Q: What is the target, and where does the binder sit?

A: It is a PX domain-containing protein from Aphanomyces euteiches. The site combines an exposed strand, nearby loops and a helix. All structures and binding outcomes here are computed predictions, and none has been measured.

Q: The target sequence is: MTTTPTLQRLLTVRQSSFGDMECSIQGTSLRKCQKSRLGLPEVVFQVRVTIVNRRGWTFHSTLRDVARLHSRLLATVQDNEFTDQLGSLVCPTQPWFGRKNAAVIKGMCCDLDHYLSNLLRICQRFILKATRDEAIAVESTIRSFLNPSTISPMDAKSKDKPI

The starting design, an 85-residue minibinder, is: SDLADRIVAVLLEYGLLDDDDDVEITFWVDSDVIVVVKLPDGRVIIIYYTENSDGTYTLRFQLPDGRWVEKVFDEDNNLLATREI

How do they meet?

A: In the binder's first strand, V23, I25, F27 and V29 form backbone hydrogen bonds with target K32, L30, T28 and Q26, respectively. The binder's first helix touches target K32, N101 and A102. This design is our initial baseline, and any variant predicted to improve on the baseline replaces it.

Q: For the first step, what does D2N/L3I/Y49K/Y57A do to binding?

A: Predicted binding becomes far weaker. In the baseline, binder L3 rests against target N101 and A102, and binder Y49 also meets A102. Binder D2 only grazes the target, and Y57 has no steady contact. Reshaping L3 or putting a charge beside target A102 may spoil that patch, but the variant cannot be placed reliably, and no single mutation can be blamed.

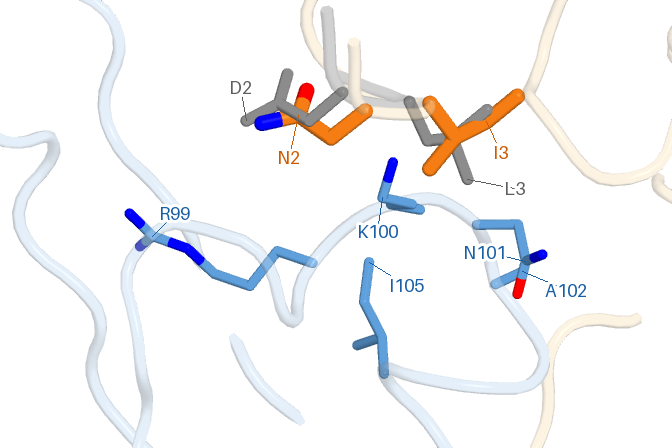
Binder mutations L3I and D2N near target R99, K100, N101 and A102, with old side chains gray, new ones orange and target residues blue. Here and below, any dashes link polar atoms that lie close in one sampled model; a bond that most other predictions lack is treated as absent in the text.

Q: Can V8L/D21P/F27L/N77T out-bind the baseline?

A: No, it is predicted to fall far short, with no dependable bound arrangement. Binder F27 lies against target T28 and I105, bridging strand and helix, and leucine may fill that space poorly. However, binder V8, D21 and N77 contact target K32, Q34 and K100, respectively, so any of these mutations could contribute.

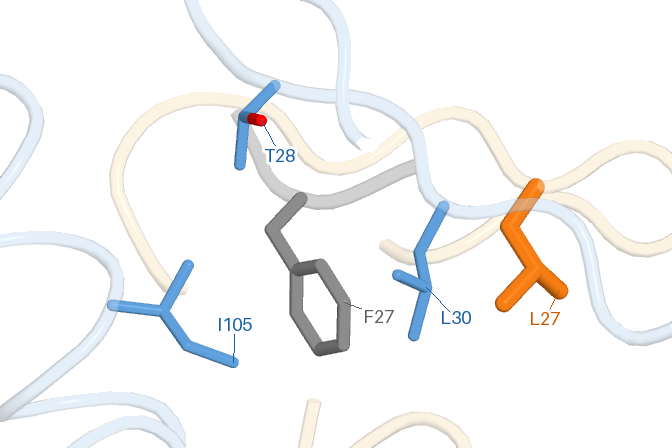
Binder mutation F27L with target T28, L30 and I105.

Q: Suppose I say D22Y/E24Y/T26Q/Y49I would impair recognition of the target. True?

A: True, modelled recognition is badly impaired. In the baseline, binder D22 touches target C33, binder T26 hydrogen-bonds to target S29, and binder Y49 meets target A102. The new tyrosines also remove negative charge near a basic stretch of the target. That could matter, though there is no trustworthy pose to show the new contacts.

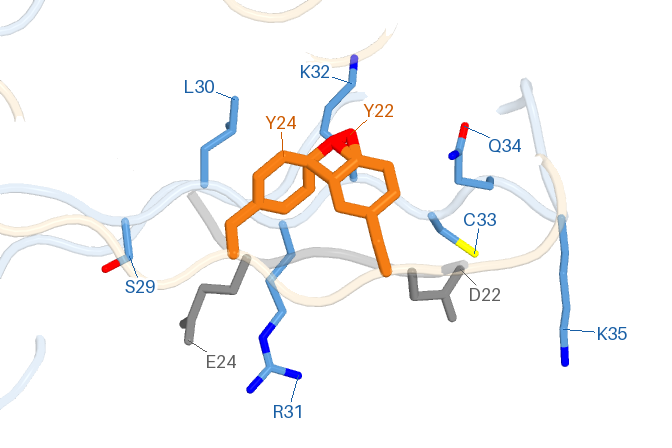
Binder mutations D22Y and E24Y beside target S29 through K35.

Q: What is your best estimate for A4E: does it strengthen, weaken or preserve binding?

A: It weakens it greatly, by this estimate. Binder A4 sits in the first helix against target K32. Glutamate might seem a natural partner for lysine, yet no convincing complex emerges. A plausible reading is that this spot has room only for a small side chain.

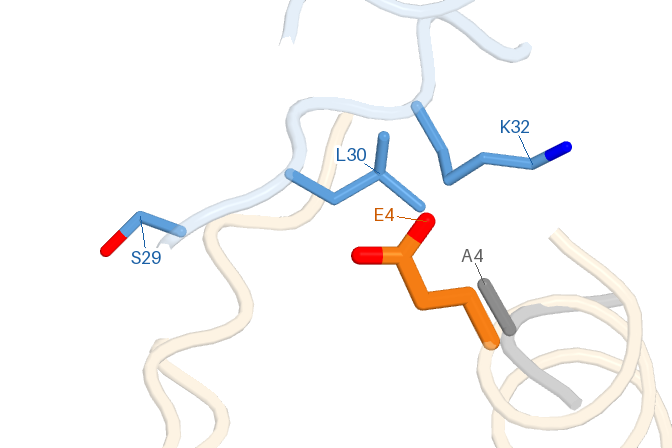
Binder mutation A4E with target S29, L30 and K32.

Q: What happens to binding with D2E?

A: It is predicted to drop sharply. Binder D2 only brushes target R99 and K100, and glutamate keeps the charge while adding one methylene group. Even so, the binder loses its well-defined placement. The contacts do not explain this result.

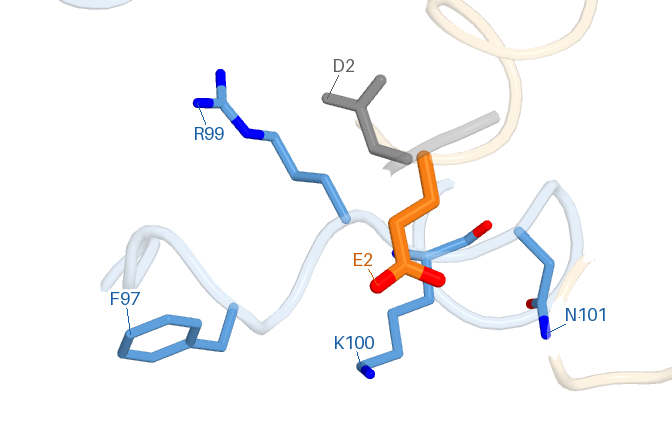
Binder mutation D2E with target F97, R99, K100 and N101.

Q: What consequence does D5Y have?

A: Computed binding becomes much weaker. Binder D5 forms a salt bridge from the first helix to target K32, which neutral, bulky tyrosine cannot reproduce. The variant has no reliable pose, suggesting that the charge pair helps hold the helix in place.

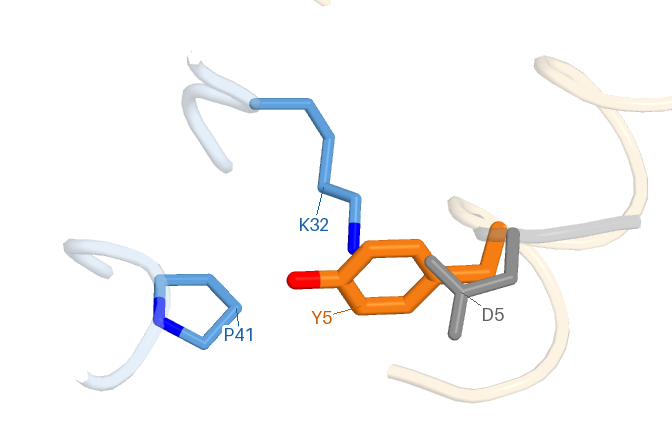
Binder mutation D5Y with target K32 and P41.

Q: Can E24D/I25V/E75Q/N77S bind better than the baseline?

A: No, it falls well short in the prediction and finds no settled position. E24D and I25V shorten side chains on the binder's pairing strand, opposite target S29 to R31. Binder N77 hydrogen-bonds to the backbone of target K100, which serine may not reach, while binder E75 only skims that lysine. This step cannot separate the effects.

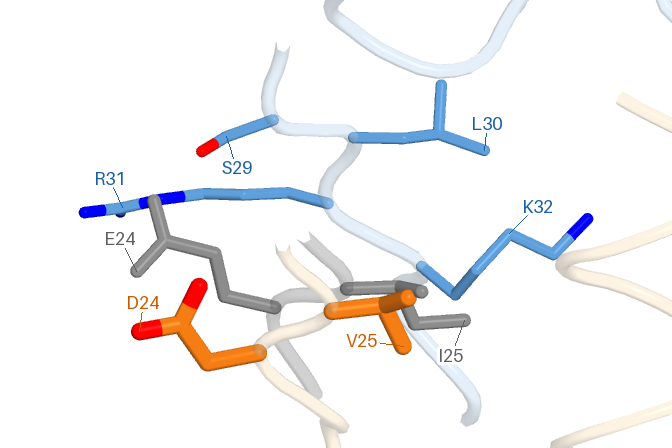
Binder mutations I25V and E24D with target S29, L30, R31 and K32.

Q: True or false: V8A would impair recognition?

A: True, predicted recognition suffers heavily. Binder V8, in the first helix, presses against target K32. Lysine has a long hydrocarbon stem that nonpolar neighbors can cover, and alanine may be too short for the job. That remains an inference, since the variant's placement is uncertain.

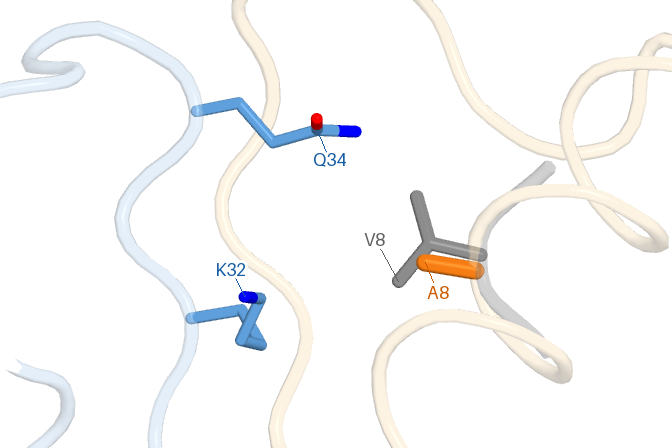
Binder mutation V8A with target K32 and Q34.

Q: Would you estimate that L3E strengthens, weakens or preserves binding?

A: It weakens it severely, by this estimate, leaving no clear docking position. Binder L3 nestles against target N101 and A102, where the target helix begins. Glutamate is costly to shield from water, so it probably suits this patch less than leucine does.

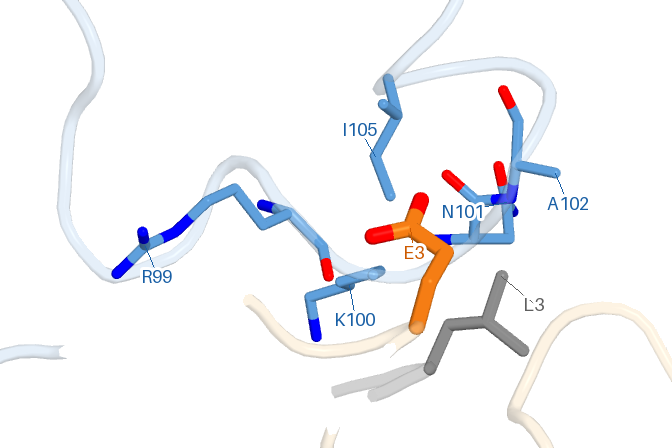
Binder mutation L3E with target N101, A102 and I105.

Q: What happens to binding in the D21T variant?

A: It likely stays put, according to the prediction. Binder D21, in a loop, hydrogen-bonds to target Q34 through its backbone, and threonine keeps that bond, which may explain the tolerance. Elsewhere, binder V33 gains contact with target K106, while binder L3 and A4 lose their packing with target A102 and K32, respectively. The mutation is not carried forward, so the baseline is still the starting design.

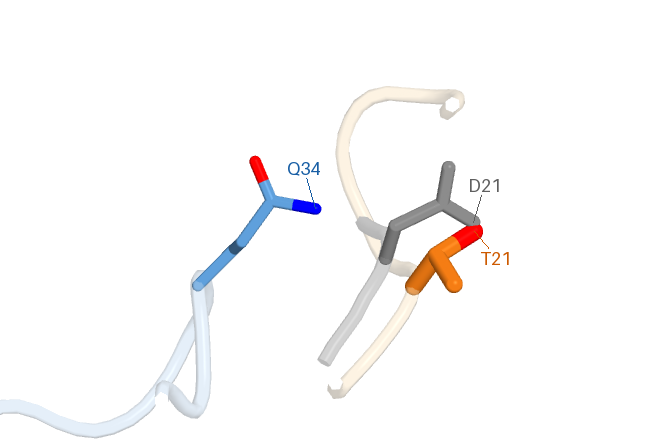
Binder mutation D21T with target Q34.

Q: How does D5G/D19H/V23A/E24Q affect binding?

A: Modelled binding becomes far weaker, with no credible pose. The binder gives up three acidic side chains, including the salt-bridge partner of target K32, and V23A trims another side chain touching that lysine. Glycine can also loosen a helix. A poorer fit around target K32 is a reasonable guess, but no mutation is isolated.

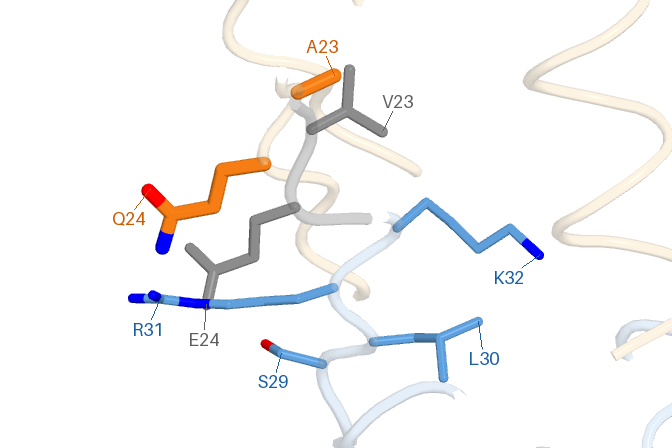
Binder mutations E24Q and V23A with target S29, L30, R31 and K32.

Q: Can A4E/D19P/V29L/N77H out-bind the baseline?

A: No, it is expected to fall far short. In the baseline, binder V29 meets target Q26 and C109, binder N77 bonds to target K100, and binder D19 grazes target Q34. Their replacements cannot be placed with confidence. A4E is already very damaging alone and could account for the loss, so this step says little about the other three.

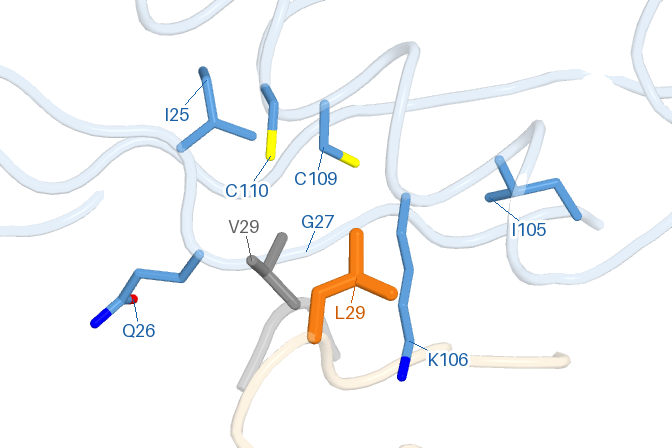
Binder mutation V29L with target Q26, I105, K106 and C109.

Q: Is it true that D5Q/T26H/Y49F/Y57M would impair recognition?

A: True, computed recognition is strongly impaired, and the bound arrangement is unresolved. Like D5Y, D5Q removes the charge that pairs with target K32. T26H may also disrupt the hydrogen bond to target S29. Y49F keeps a ring at the position facing target A102, and binder Y57 has no regular contact to lose, but their individual effects are unknown.

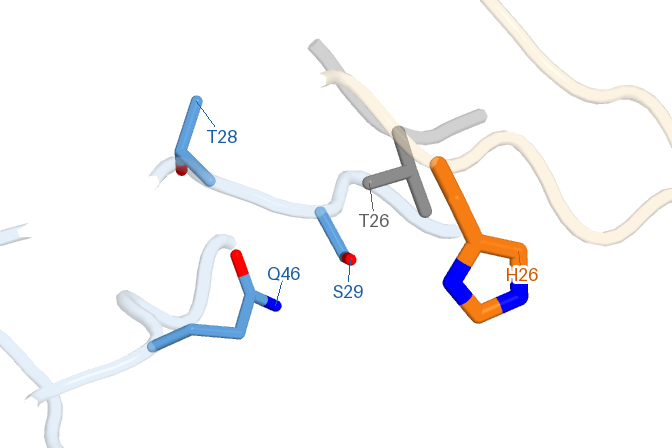
Binder mutation T26H with target T28, S29 and Q46.

Q: And your estimate for I25V alone: stronger, weaker or preserved?

A: Much weaker, by this estimate. Binder I25 pairs with target L30 through its backbone, which valine could also do, yet the variant has no reliable placement. The missing carbon may support packing at the interface or within the binder. The backbone contact alone does not explain the loss.

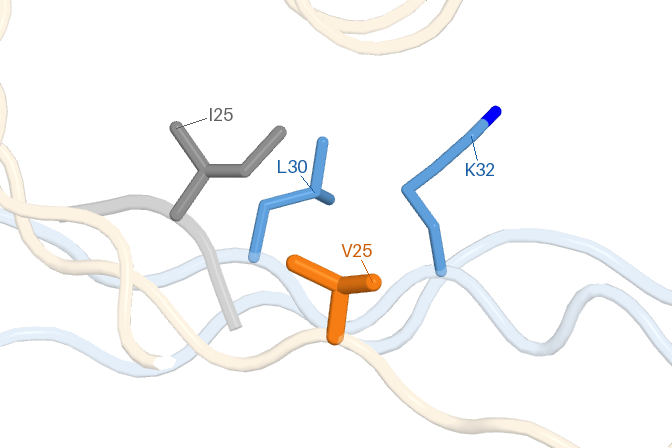
Binder mutation I25V with target L30 and K32.

Q: Where does binding go with V33L?

A: It likely goes up, the prediction says. Binder V33, on the second strand, has no steady target contact, whereas leucine reaches A102 and K106 on the target helix. The added packing appears to outweigh what is lost: binder L3's contact with target N101, and the hydrogen bonds from binder S31 and N77 to target K106 and K100. V33L joins the baseline.

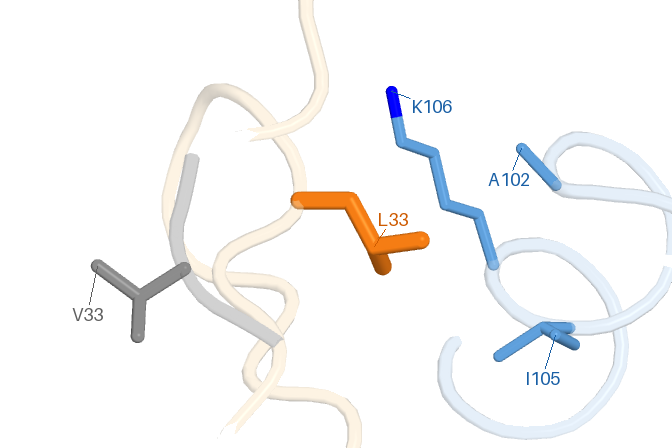
Binder mutation V33L with target A102, I105 and K106.

Q: On that baseline, what consequence does S1M/L17M/V29L/Y49H have?

A: Predicted binding becomes stronger. Binder L29 keeps valine's backbone bond to target Q26 and its contact with C109, but now leans on Q26 instead of K106. Binder H49 meets target A102 as tyrosine does. Binder M1 lightly touches target K100, and binder M17 gives up a faint contact with target Q34.

Elsewhere, binder L3 gains a backbone bond to target R99 and packing against N101 and I105, while binder D18, D19 and D21 lose backbone bonds to target Q34. Closer seating around the target helix may explain the gain, though no single mutation earns the credit. All four are carried forward.

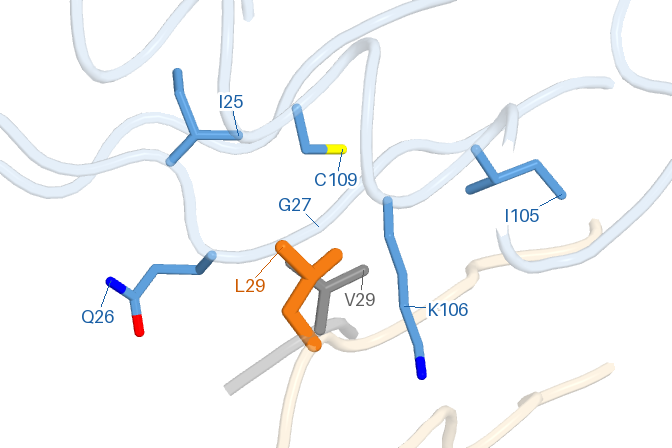
Binder mutation V29L with target Q26, G27, K106 and C109.

Q: Can L3N/D20N/D22A/D30Y out-bind this baseline?

A: No, it falls far short in the prediction. In the baseline, binder L3 bonds to the backbone of target R99 and K100, binder D20 touches target K35, and binder D22 forms a salt bridge with target R31. The variant sits differently: its N3 and N20 have no steady partners, its A22 meets target Q8, and its Y30, replacing an unengaged aspartate, lies against target S16, G19 and D20. Lost anchors or the new aromatic ring could drive the move. The baseline stays.

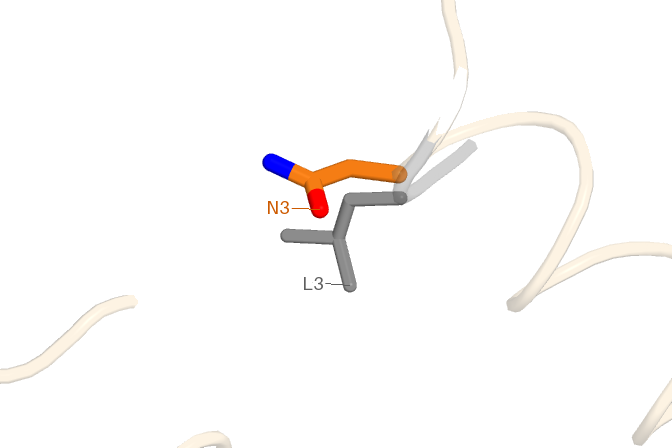
Close-up of binder mutation L3N.

Q: Which design comes out best overall?

A: The one carrying S1M/L17M/V29L/V33L/Y49H, which is predicted to bind far better than the start, with a confidently modelled interface. Its sequence is: MDLADRIVAVLLEYGLMDDDDDVEITFWLDSDLIVVVKLPDGRVIIIYHTENSDGTYTLRFQLPDGRWVEKVFDEDNNLLATREI

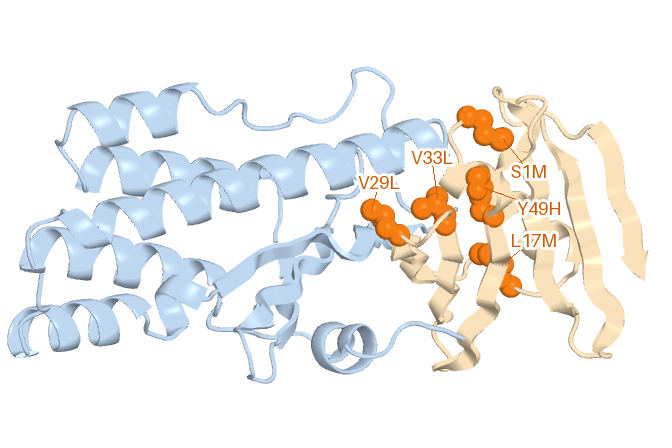
The whole final complex, with the target pale blue, the binder pale orange and side chains that differ from the start as orange spheres.

Q: So what does this target want from a binder?

A: The predictions favor a strand paired with target Q26 to K32, carrying nonpolar side chains at binder V23, I25, F27 and L29, with binder T26 hydrogen-bonding to target S29. Near target K32, they favor a small residue at binder position 4, an acid at 5 and valine over alanine at 8. Against the target helix, they favor leucine at binder positions 3 and 33, the latter being the only gain traced to a single mutation. In the final model, binder D22, D32 and D76 also form salt bridges with target R31, K106 and K100, respectively, though none is tested alone.

The predictions argue against glutamate at binder positions 3 or 4, removing the charge at 5, and shortening the side chains at 8 or 25. Even the mild D2E is disfavored, while binder position 21, whose starting contact runs through its backbone, tolerates threonine.